The antibody Fv covers a largely helical face of a carrier domain-containing protein from a Planctomycetota bacterium, where exposed hydrophobic side chains lie among charged and polar ones.

Target sequence: MDVNDKDVREVFTEELGISEDQIVATLEYNTISEWDSIAHMRLIAALENKFDIMIDVDDVIEMSTFAIACDTVKKYVSEN

Starting Fv: VH: QVQLVQSGAEVRKPGASTKVSCKASGYAKIFDFIHWVRQAPGQGLEWMGIIDLDNGDITYAQKLQGRVTMTRDTSTSTVYMELSSLRSEDTAVYYCARFYFLPGRARMVLSYWGQGTLVTVSS VL: QSVLTQPSSVSGTPGQRVTISCSGSSSNIGAFGVNWYQQLPGTAPKLLIYGNNRRPSGVPDRFSGSKSGTSASLAISGLQSEDEADYYCAAIDSSTFSTVFGGGTKLTVL

Folding the sequences together gives this model.
């Protein structure tokens, strides 16, 4: 499966309830109220389900920006 | 070993409030959440909300918004669920359930449930 | 009026394989997958399956889960009398930002 940043952005739009133009590369965990710890776990579950992956705890912790989220998903999809 | 110990059964009148406690034994975790779930007699499970034990982030079930309040005391690893303006249909067993990950380990979801607290609302 | 639809009951005999279905939508099972809980009579629920098909430690491998689109299935092979319980599917629901449960399925072991 190829990973397109658009596919990851769609998950962010849906799960955070924010507009696509807010989802810049540097959008960061816990700097907007929509992306708190509960929303973070929703994002992880949605990404894991969409891409059929299981993200390890250390990478869940380190997924602090949209850019990192895209890189993380690409990493796990390529390992499948 | 993790245990969740809840406060004892309560009887309340309509219009009153109830506050159920849930003490979580154990130590440092990440993404450590307590869910509250209730079950009316003979009925299924109904989710009430979730609280992050570490930073206190909260989401309440929309149906209960305005009547439910969840708080935490990090010094005792205890969470509280308070439900106000009680009605007879709030009669249920109230469960807390804990989900968390352990630092530095391969991902494994750990899940534990309290023994349940019966709250009876009757005139 | 559960968001996730389960049959109200299923039955089987010892040694058989039974399945319990769970039907949801794109806003819950489709987006997030499914978990399963077992509730023995008079006890709190217990996590049986998470992430569609993963077993927590201590859950026998005769319990298995699967997901296809917006539907999920719990399978119990080698049915035993102690499997008699209520079974619930659960999922995150993006339309309400909450967890939703199925109505529960009573498994009877004949």
């Amino acid at each position: 499966m190829d990973v397109n940043d658009k596919d990851v952005r769609e998950v962010f739009t849906e799960e955070l309830g924010i507009s696509e133009d807010q989802i810049v590369a540097t959008l960061e965990y816990n700097t907007i109220s929509e992306w708190d710890s509960i929303a973070h776990m929703r994002l992880i579950a949605a990404l894991e389900n969409k891409f059929d992956i299981m993200i390890d705890v250390d990478d869940v912790i380190e997924m602090s920006t949209f850019a990192i989220a895209c890189d993380t998903v690409k990493k796990y999809v390529s390992e499948n | 070993q993790v245990q969740l110990v809840q406060s004892g059964a309560e009887v309340r009148k309509p219009g009153a409030s109830t506050k159920v406690s849930c003490k979580a034994s154990g130590y440092a975790k990440i993404f450590d959440f307590i869910h509250w779930v209730r079950q009316a007699p003979g009925q299924g499970l109904e989710w009430m909300g979730i609280i992050d034990l570490d930073n206190g982030d909260i989401t309440y079930a929309q149906k209960l918004q305005g009547r439910v309040t969840m708080t935490r005391d990090t010094s005792t690893s205890t969470v509280y669920m308070e439900l106000s303006s009680l009605r007879s249909e709030d009669t249920a067993v109230y469960y807390c359930a804990r989900f968390y990950f352990l630092p530095g380990r391969a991902r494994m979801v750990l899940s534990y449930w309290g023994q349940g607290t019966l709250v009876t609302v009757s005139s | 009026q559960s968001v996730l639809t389960q049959p109200s009951s299923v039955s089987g005999t010892p040694g058989q394989r039974v399945t319990i279905s769970c039907s949801g939508s794109s806003s819950n099972i489709g987006a997030f997958g499914v978990n399963w809980y077992q509730q023995l009579p008079g006890t709190a629920p217990k996590l049986l399956i998470y992430g569609n098909n993963r077993r927590p430690s201590g859950v026998p491998d005769r319990f298995s889960g699967s997901k296809s689109g917006t539907s999920a299935s719990l399978a119990i092979s080698g049915l035993q009398s102690e499997d008699e319980a209520d079974y619930y599917c659960a999922a995150i629901d993006s339309s309400t930002f909450s967890t939703v449960f199925g109505g529960g399925t009573k498994l009877t072991v004949l």

Numbering runs sequentially along each chain. Binder residues are marked VH or VL, and all others belong to the target. The structures and binding changes described here are computational predictions, not experimental observations.

At the start, VH covers Ser37, Ile38, Met41, Val57 and Ile61 and reaches Glu48, while VL lies against Arg42, Ala45, Asn49 and Met54.

## Design 1

VH Asp32Glu, VH Asp57Gly and VL Ala31Gly are predicted to diminish binding sharply. VH Asp57 in CDR-H2 originally hydrogen-bonds to the side chain and backbone of Ser37, and glycine has no side chain to do this. That loss may matter, but the complex cannot be modelled reliably, and the three mutations are not separated.

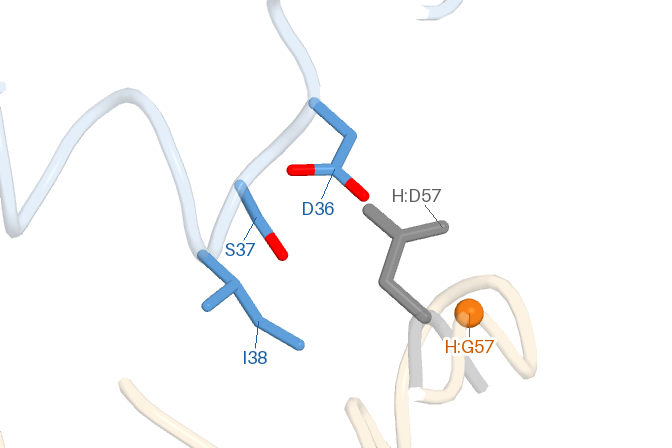
VH Asp57Gly overlaid on the earlier pose near Asp36, Ser37 and Ile38, with the old side chain gray, the new residue orange and target residues blue. Each close-up shows one of several predicted models, with close polar atoms joined by dashes; only those that persist from model to model count as bonds in the text.

## Design 2

The predicted effect of VH Tyr100Ser and VH Met108Glu is positive. Neither CDR-H3 position contacts the target steadily before or after, so the benefit may be indirect. Elsewhere, VH Thr59 meets Ile38 and VL Phe97 meets Glu15, while VH Arg107 leaves Val57. Both mutations are kept.

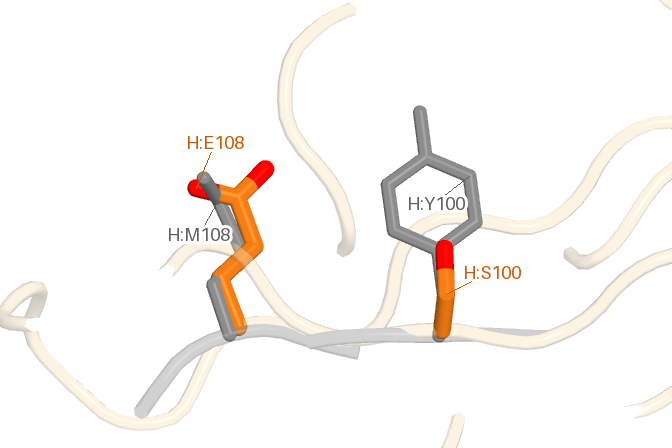
VH Tyr100Ser and VH Met108Glu, with no target residue near enough to draw.

## Design 3

Adding VH Asn55Glu, VH Leu102Ser and VH Val109Asp is predicted to boost binding. In CDR-H2, VH Asn55 only grazes the target, whereas the longer glutamate hydrogen-bonds to the loop residues Tyr29 and Asn30, a plausible contribution. The two CDR-H3 positions still make little or no contact, and VH Phe31 gains packing against Tyr29 and Ser37. All three mutations carry forward.

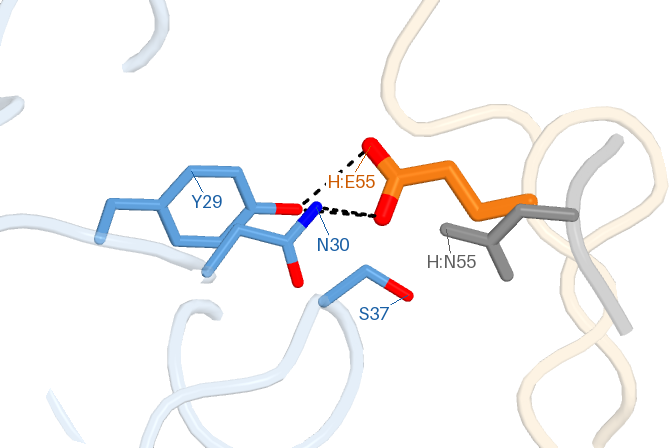
VH Asn55Glu beside target Tyr29, Asn30 and Ser37.

## Design 4

VH Ile50Phe, VL Ile29Ser and VL Tyr50Val have a strongly negative predicted effect. VH Phe50 still rests on Ile38, but VH Asp57 loses its bond to the Ser37 backbone, perhaps because the ring crowds CDR-H2. VL Val50 retains little of the tyrosine's contact with Met54. Design 3 remains the best design so far.

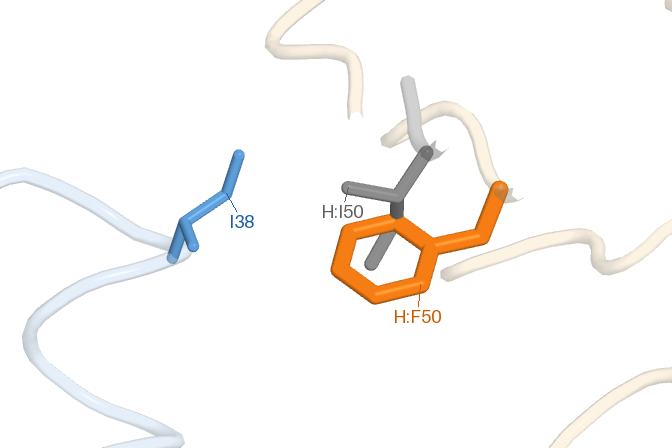
VH Ile50Phe next to target Ile38.

## Design 5

With VH Arg105Tyr and VH Ser111His, predicted binding is essentially unchanged. Either side chain at VH 105 merely brushes Val57, and VH 111 makes no lasting contact, so these CDR-H3 sites appear peripheral. Neither mutation is kept.

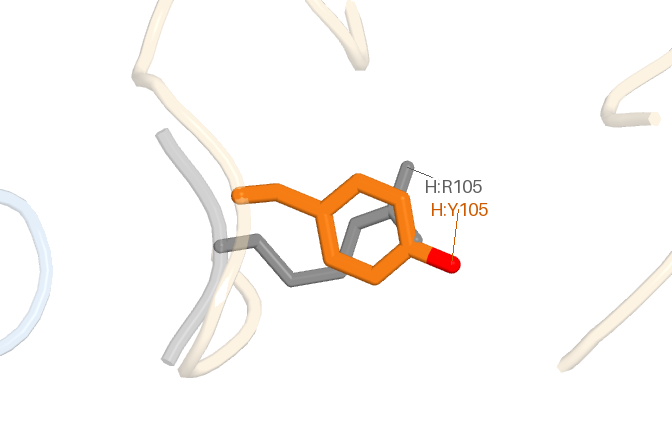
VH Arg105Tyr, with no target residue within drawing distance.

## Design 6

VL Tyr50Leu alone is predicted to boost binding. This framework position packs against Met54 with either side chain. VH Arg107 gains contact with Asp56 and Val60, although other CDR-H3 contacts with Asp58 and Ile61 disappear. The smaller hydrophobic residue may let that loop settle differently. The mutation joins the best design so far.

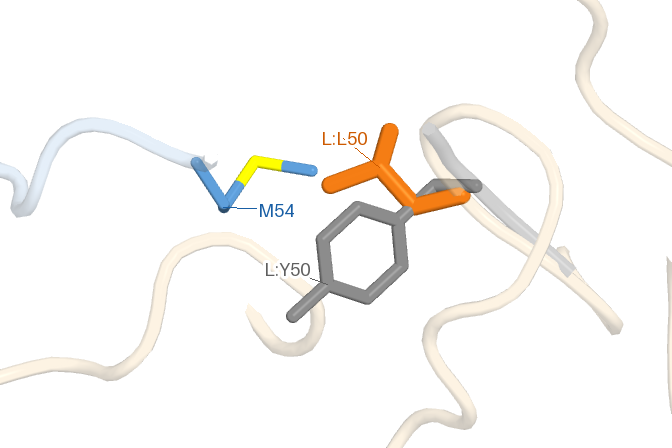
VL Tyr50Leu beside target Met54.

## Design 7

For VH Leu110Gln with VL Gly51Asn, the predicted effect is strongly negative. VH Leu110 in CDR-H3 lies against Val57, but the polar glutamine does not, and VH Phe101 also leaves Val57. Uncovering this hydrophobic residue is a likely cost, since VL 51 stays in marginal contact with Met54. Both mutations are dropped.

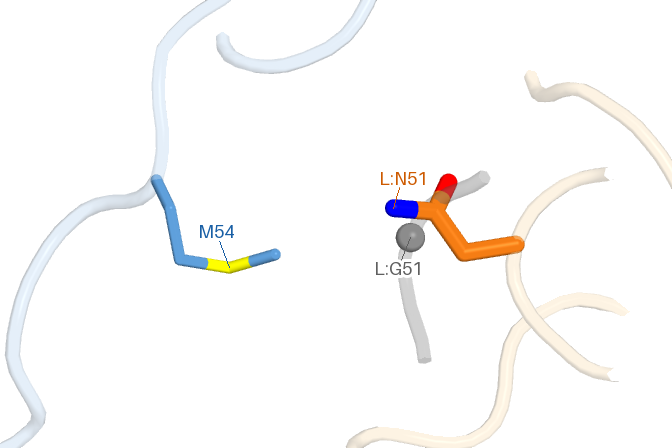
VL Gly51Asn near target Met54.

## Design 8

VH Asp52Glu, VH Arg107Phe and VL Ala31Gly are predicted to diminish binding greatly and are discarded. VH Arg107 in CDR-H3 forms a salt bridge with Glu48 and a hydrogen bond to the Ile55 backbone. Phenylalanine can form neither and lies on Met41 instead. VH Glu52 also loses the aspartate's hydrogen bond to Ser37, while VL Gly31 keeps the backbone bond to Asn49.

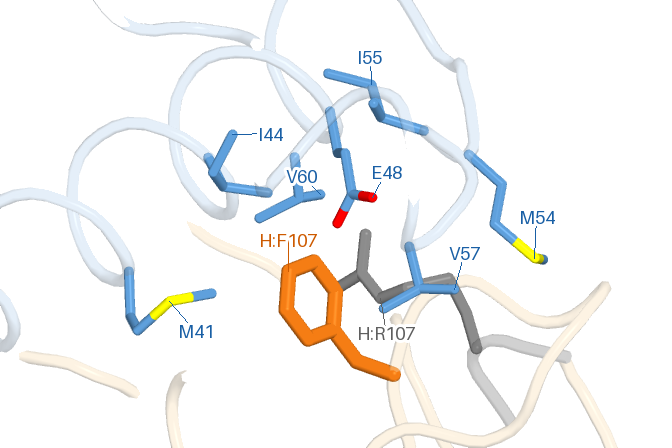
VH Arg107Phe among target residues including Met41, Glu48 and Ile55.

## Design 9

Pairing the reversion VH Glu55Asn with VH Arg107Tyr has a large negative predicted effect, and neither is kept. The variant has no dependable binding arrangement, so only the old contacts offer clues. The mutations replace the side chain bonded to Tyr29 and remove the positive charge facing Glu48.

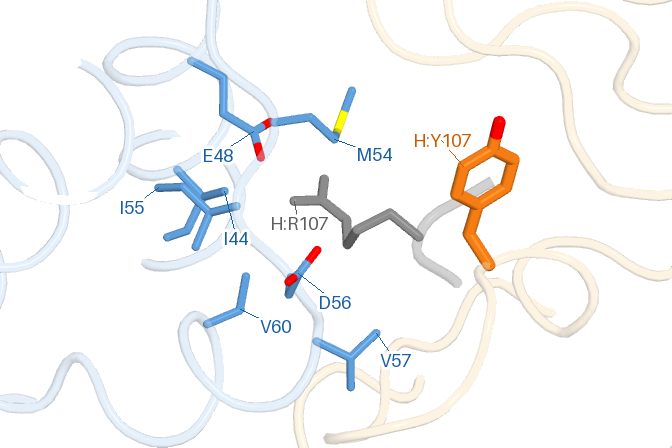
VH Arg107Tyr overlaid on the earlier pose near target Glu48, Met54 and Ile55.

## Design 10

On its own, VH Phe31Ser is predicted to diminish binding severely. The CDR-H1 ring spans Tyr29, Ser37, His40, Met41 and Ile61, whereas the small, polar serine holds none of them. No other contacts change, which points to the ring as an anchor. VH Phe31 stays.

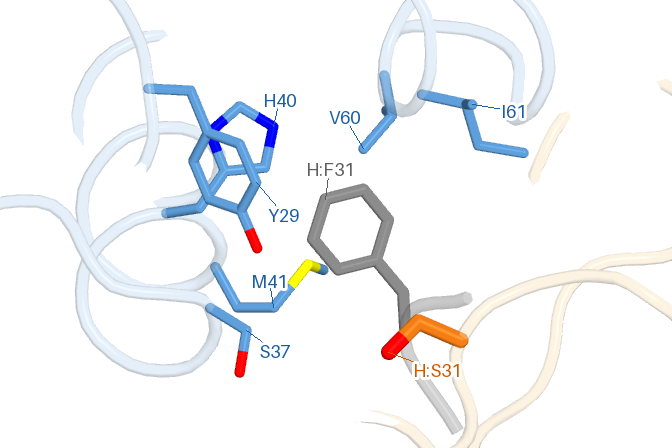
VH Phe31Ser with target Tyr29, Ser37, His40, Met41, Val60 and Ile61.

## Design 11

The predicted effect of VL Gly51Val is neutral. Valine in CDR-L2 packs against Glu48 and Met54, where glycine hardly reaches the target, but VH Arg107 loses Val60. Extra contact here brings no evident advantage, and the mutation is not adopted.

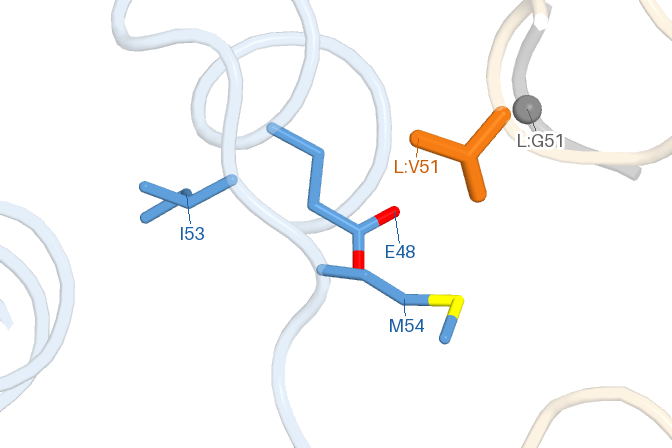
VL Gly51Val beside target Glu48, Ile53 and Met54.

## Design 12

VH Arg107Lys, VL Phe32Val and VL Leu50Ser leave predicted binding about level. Lysine preserves the Glu48 salt bridge and the Ile55 backbone bond, suggesting that these matter more than arginine's broad packing. VL Val32 retains only Ala45, and VL Ser50 releases Met54. New polar links, from VL Arg54 to Glu48 and from VL Ser94 to Glu15, may compensate. Design 6 remains the best design so far.

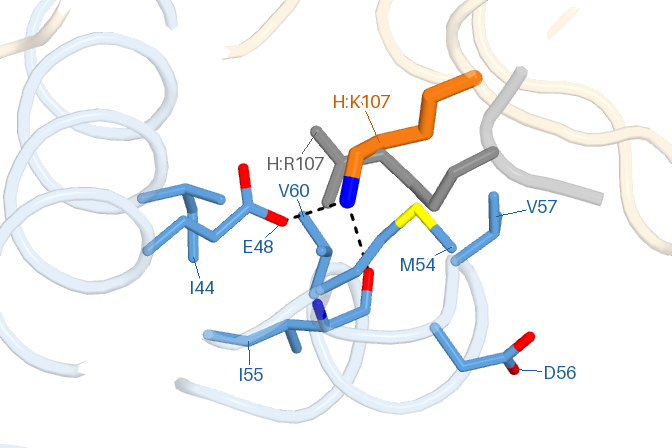
VH Arg107Lys among target residues including Glu48, Met54 and Ile55.

## Design 13

VH Phe33Asn and VL Arg54Thr are predicted to diminish binding markedly and are set aside. VH Phe33 in CDR-H1 covers Ser37, Ile38 and Met41, and VL Arg54 in CDR-L2 lies along Met54. Shorter polar side chains probably cover these surfaces poorly, though the variant's placement is too uncertain to confirm it.

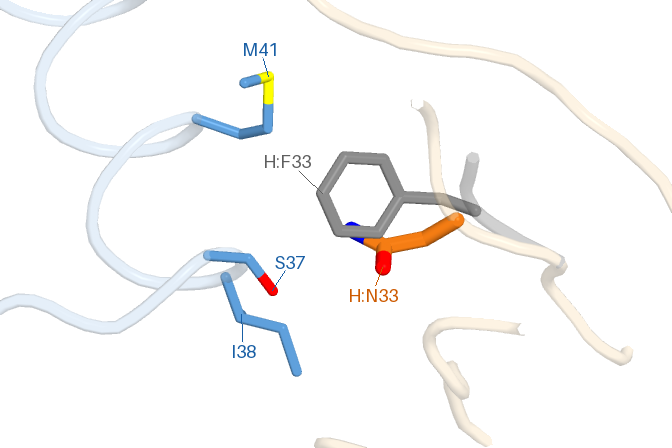
VH Phe33Asn overlaid on the earlier pose by target Ser37, Ile38 and Met41.

## Design 14

VL Phe97Gln makes no appreciable difference to predicted binding. The CDR-L3 ring packs against Arg42, while glutamine hydrogen-bonds to it, apparently an even trade. The phenylalanine is retained.

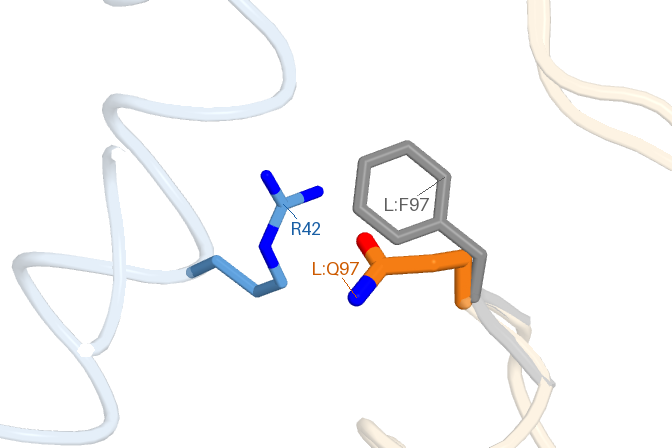
VL Phe97Gln next to target Arg42.

## Design 15

Together, VH Ile30Thr and VH Phe101Tyr have a neutral predicted effect. Threonine loosens the CDR-H1 contact with Ile61, which VH Pro103 picks up. The tyrosine in CDR-H3 loses Met41 but keeps a ring against Val57 and Val60, which may suffice. Neither mutation carries forward.

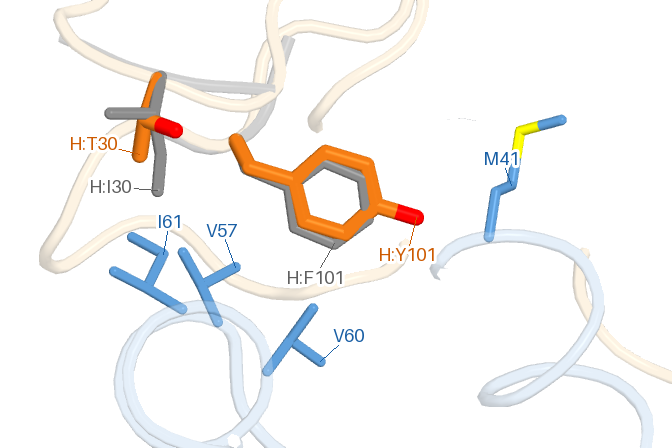
VH Phe101Tyr and VH Ile30Thr with target Met41, Val57, Val60 and Ile61.

## Design 16

Predicted binding holds steady with VL Gly51Leu, VL Arg54His and VL Phe97Trp. Histidine and tryptophan preserve the contacts with Met54 and Arg42, respectively. VL Leu51 reaches Glu48 and Met54 as VL Leu50 leaves Met54, so packing seems mostly redistributed. The set is not kept.

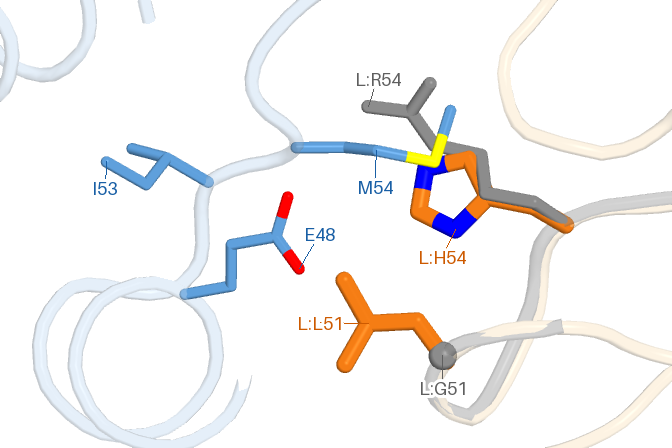
VL Gly51Leu and VL Arg54His near target Glu48, Ile53 and Met54.

## Design 17

The predicted effect of VH Phe31Glu, VH Leu110Glu and VL Phe97Arg is strongly negative. Carboxylates replace hydrophobic partners of Met41 and Val57, and a positive charge replaces the ring beside Arg42. Each is a plausible mismatch, but no trustworthy complex emerges to tell them apart. All are dropped.

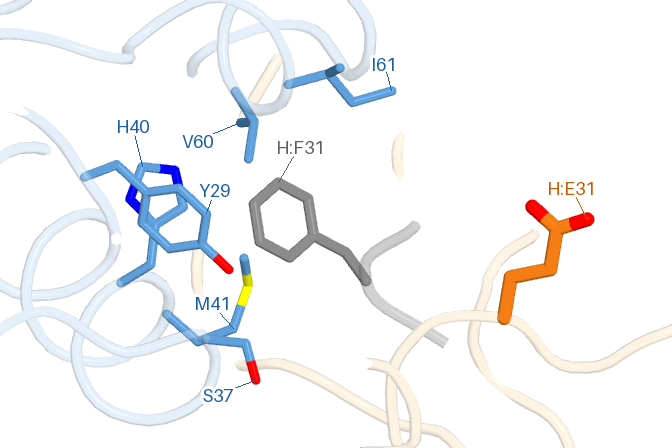
VH Phe31Glu overlaid on the earlier pose near target Tyr29, His40, Met41 and Ile61.

## Design 18

VH Phe31Ile, VH Ile50Met and VH Pro103Lys are predicted to diminish binding steeply. VH Ile31 keeps Met41 and Ile61 but misses Tyr29, Ser37 and His40, hinting that hydrophobicity alone cannot replace the ring. VH Met50 still meets Ile38, and VH Lys103 makes no stable contact. The Fv also shifts and VH Arg107 loses its Ile55 backbone bond, so the cause may be shared.

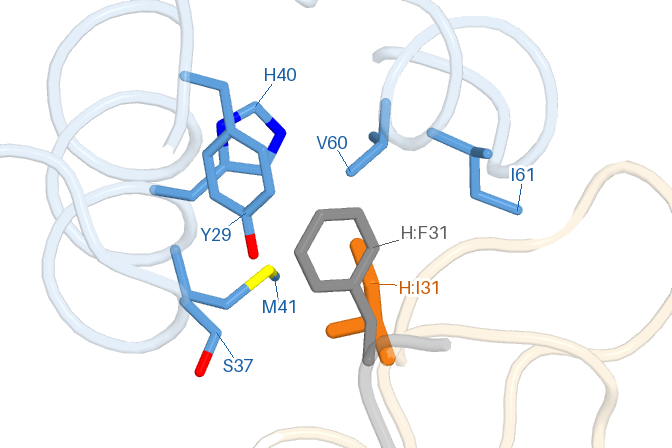
VH Phe31Ile among target residues including Tyr29, His40, Met41 and Ile61.

## What the predictions favor

Design 6 is the best overall, with predicted binding far better than that of the starting Fv. It carries VH Asn55Glu, VH Tyr100Ser, VH Leu102Ser, VH Met108Glu, VH Val109Asp and VL Tyr50Leu.

Final Fv: VH: QVQLVQSGAEVRKPGASTKVSCKASGYAKIFDFIHWVRQAPGQGLEWMGIIDLDEGDITYAQKLQGRVTMTRDTSTSTVYMELSSLRSEDTAVYYCARFSFSPGRAREDLSYWGQGTLVTVSS VL: QSVLTQPSSVSGTPGQRVTISCSGSSSNIGAFGVNWYQQLPGTAPKLLILGNNRRPSGVPDRFSGSKSGTSASLAISGLQSEDEADYYCAAIDSSTFSTVFGGGTKLTVL

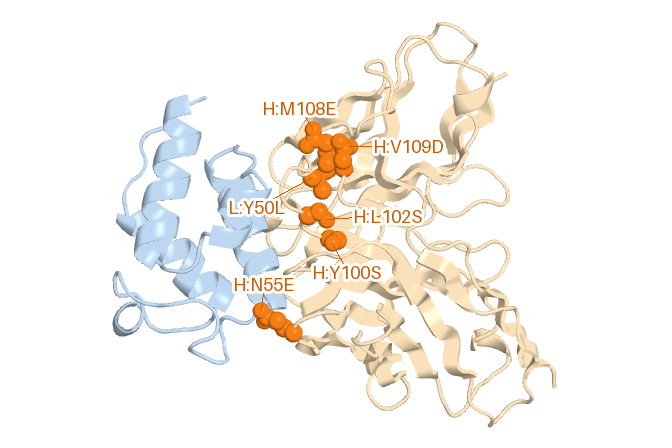
The final complex, with the target pale blue, the binder pale orange and the mutated side chains as orange spheres.

The predictions favor hydrophobic cover over Ile38, Met41, Val57 and Ile61. The clearest case is the ring of VH Phe31, while combined mutations also support VH Phe33, VH Leu110 and an aromatic residue at VH 101. Around this patch they favor a long, positively charged hydrogen-bond donor at VH 107 for Glu48 and the Ile55 backbone. In CDR-H2, they favor VH Asp52 and VH Asp57 as acceptors for Ser37, and VH Glu55 for Tyr29, although none is tested alone.

Beside Met54, leucine is preferred to tyrosine at VL 50, and the CDR-L1 backbone holds Asn49. VL 51 and VL 97 tolerate several side chains without predicted gain. The predictions argue against small polar or charged replacements over the hydrophobic patch, aromatic residues at VH 107, and changes that disturb the hydrogen bonds to Ser37.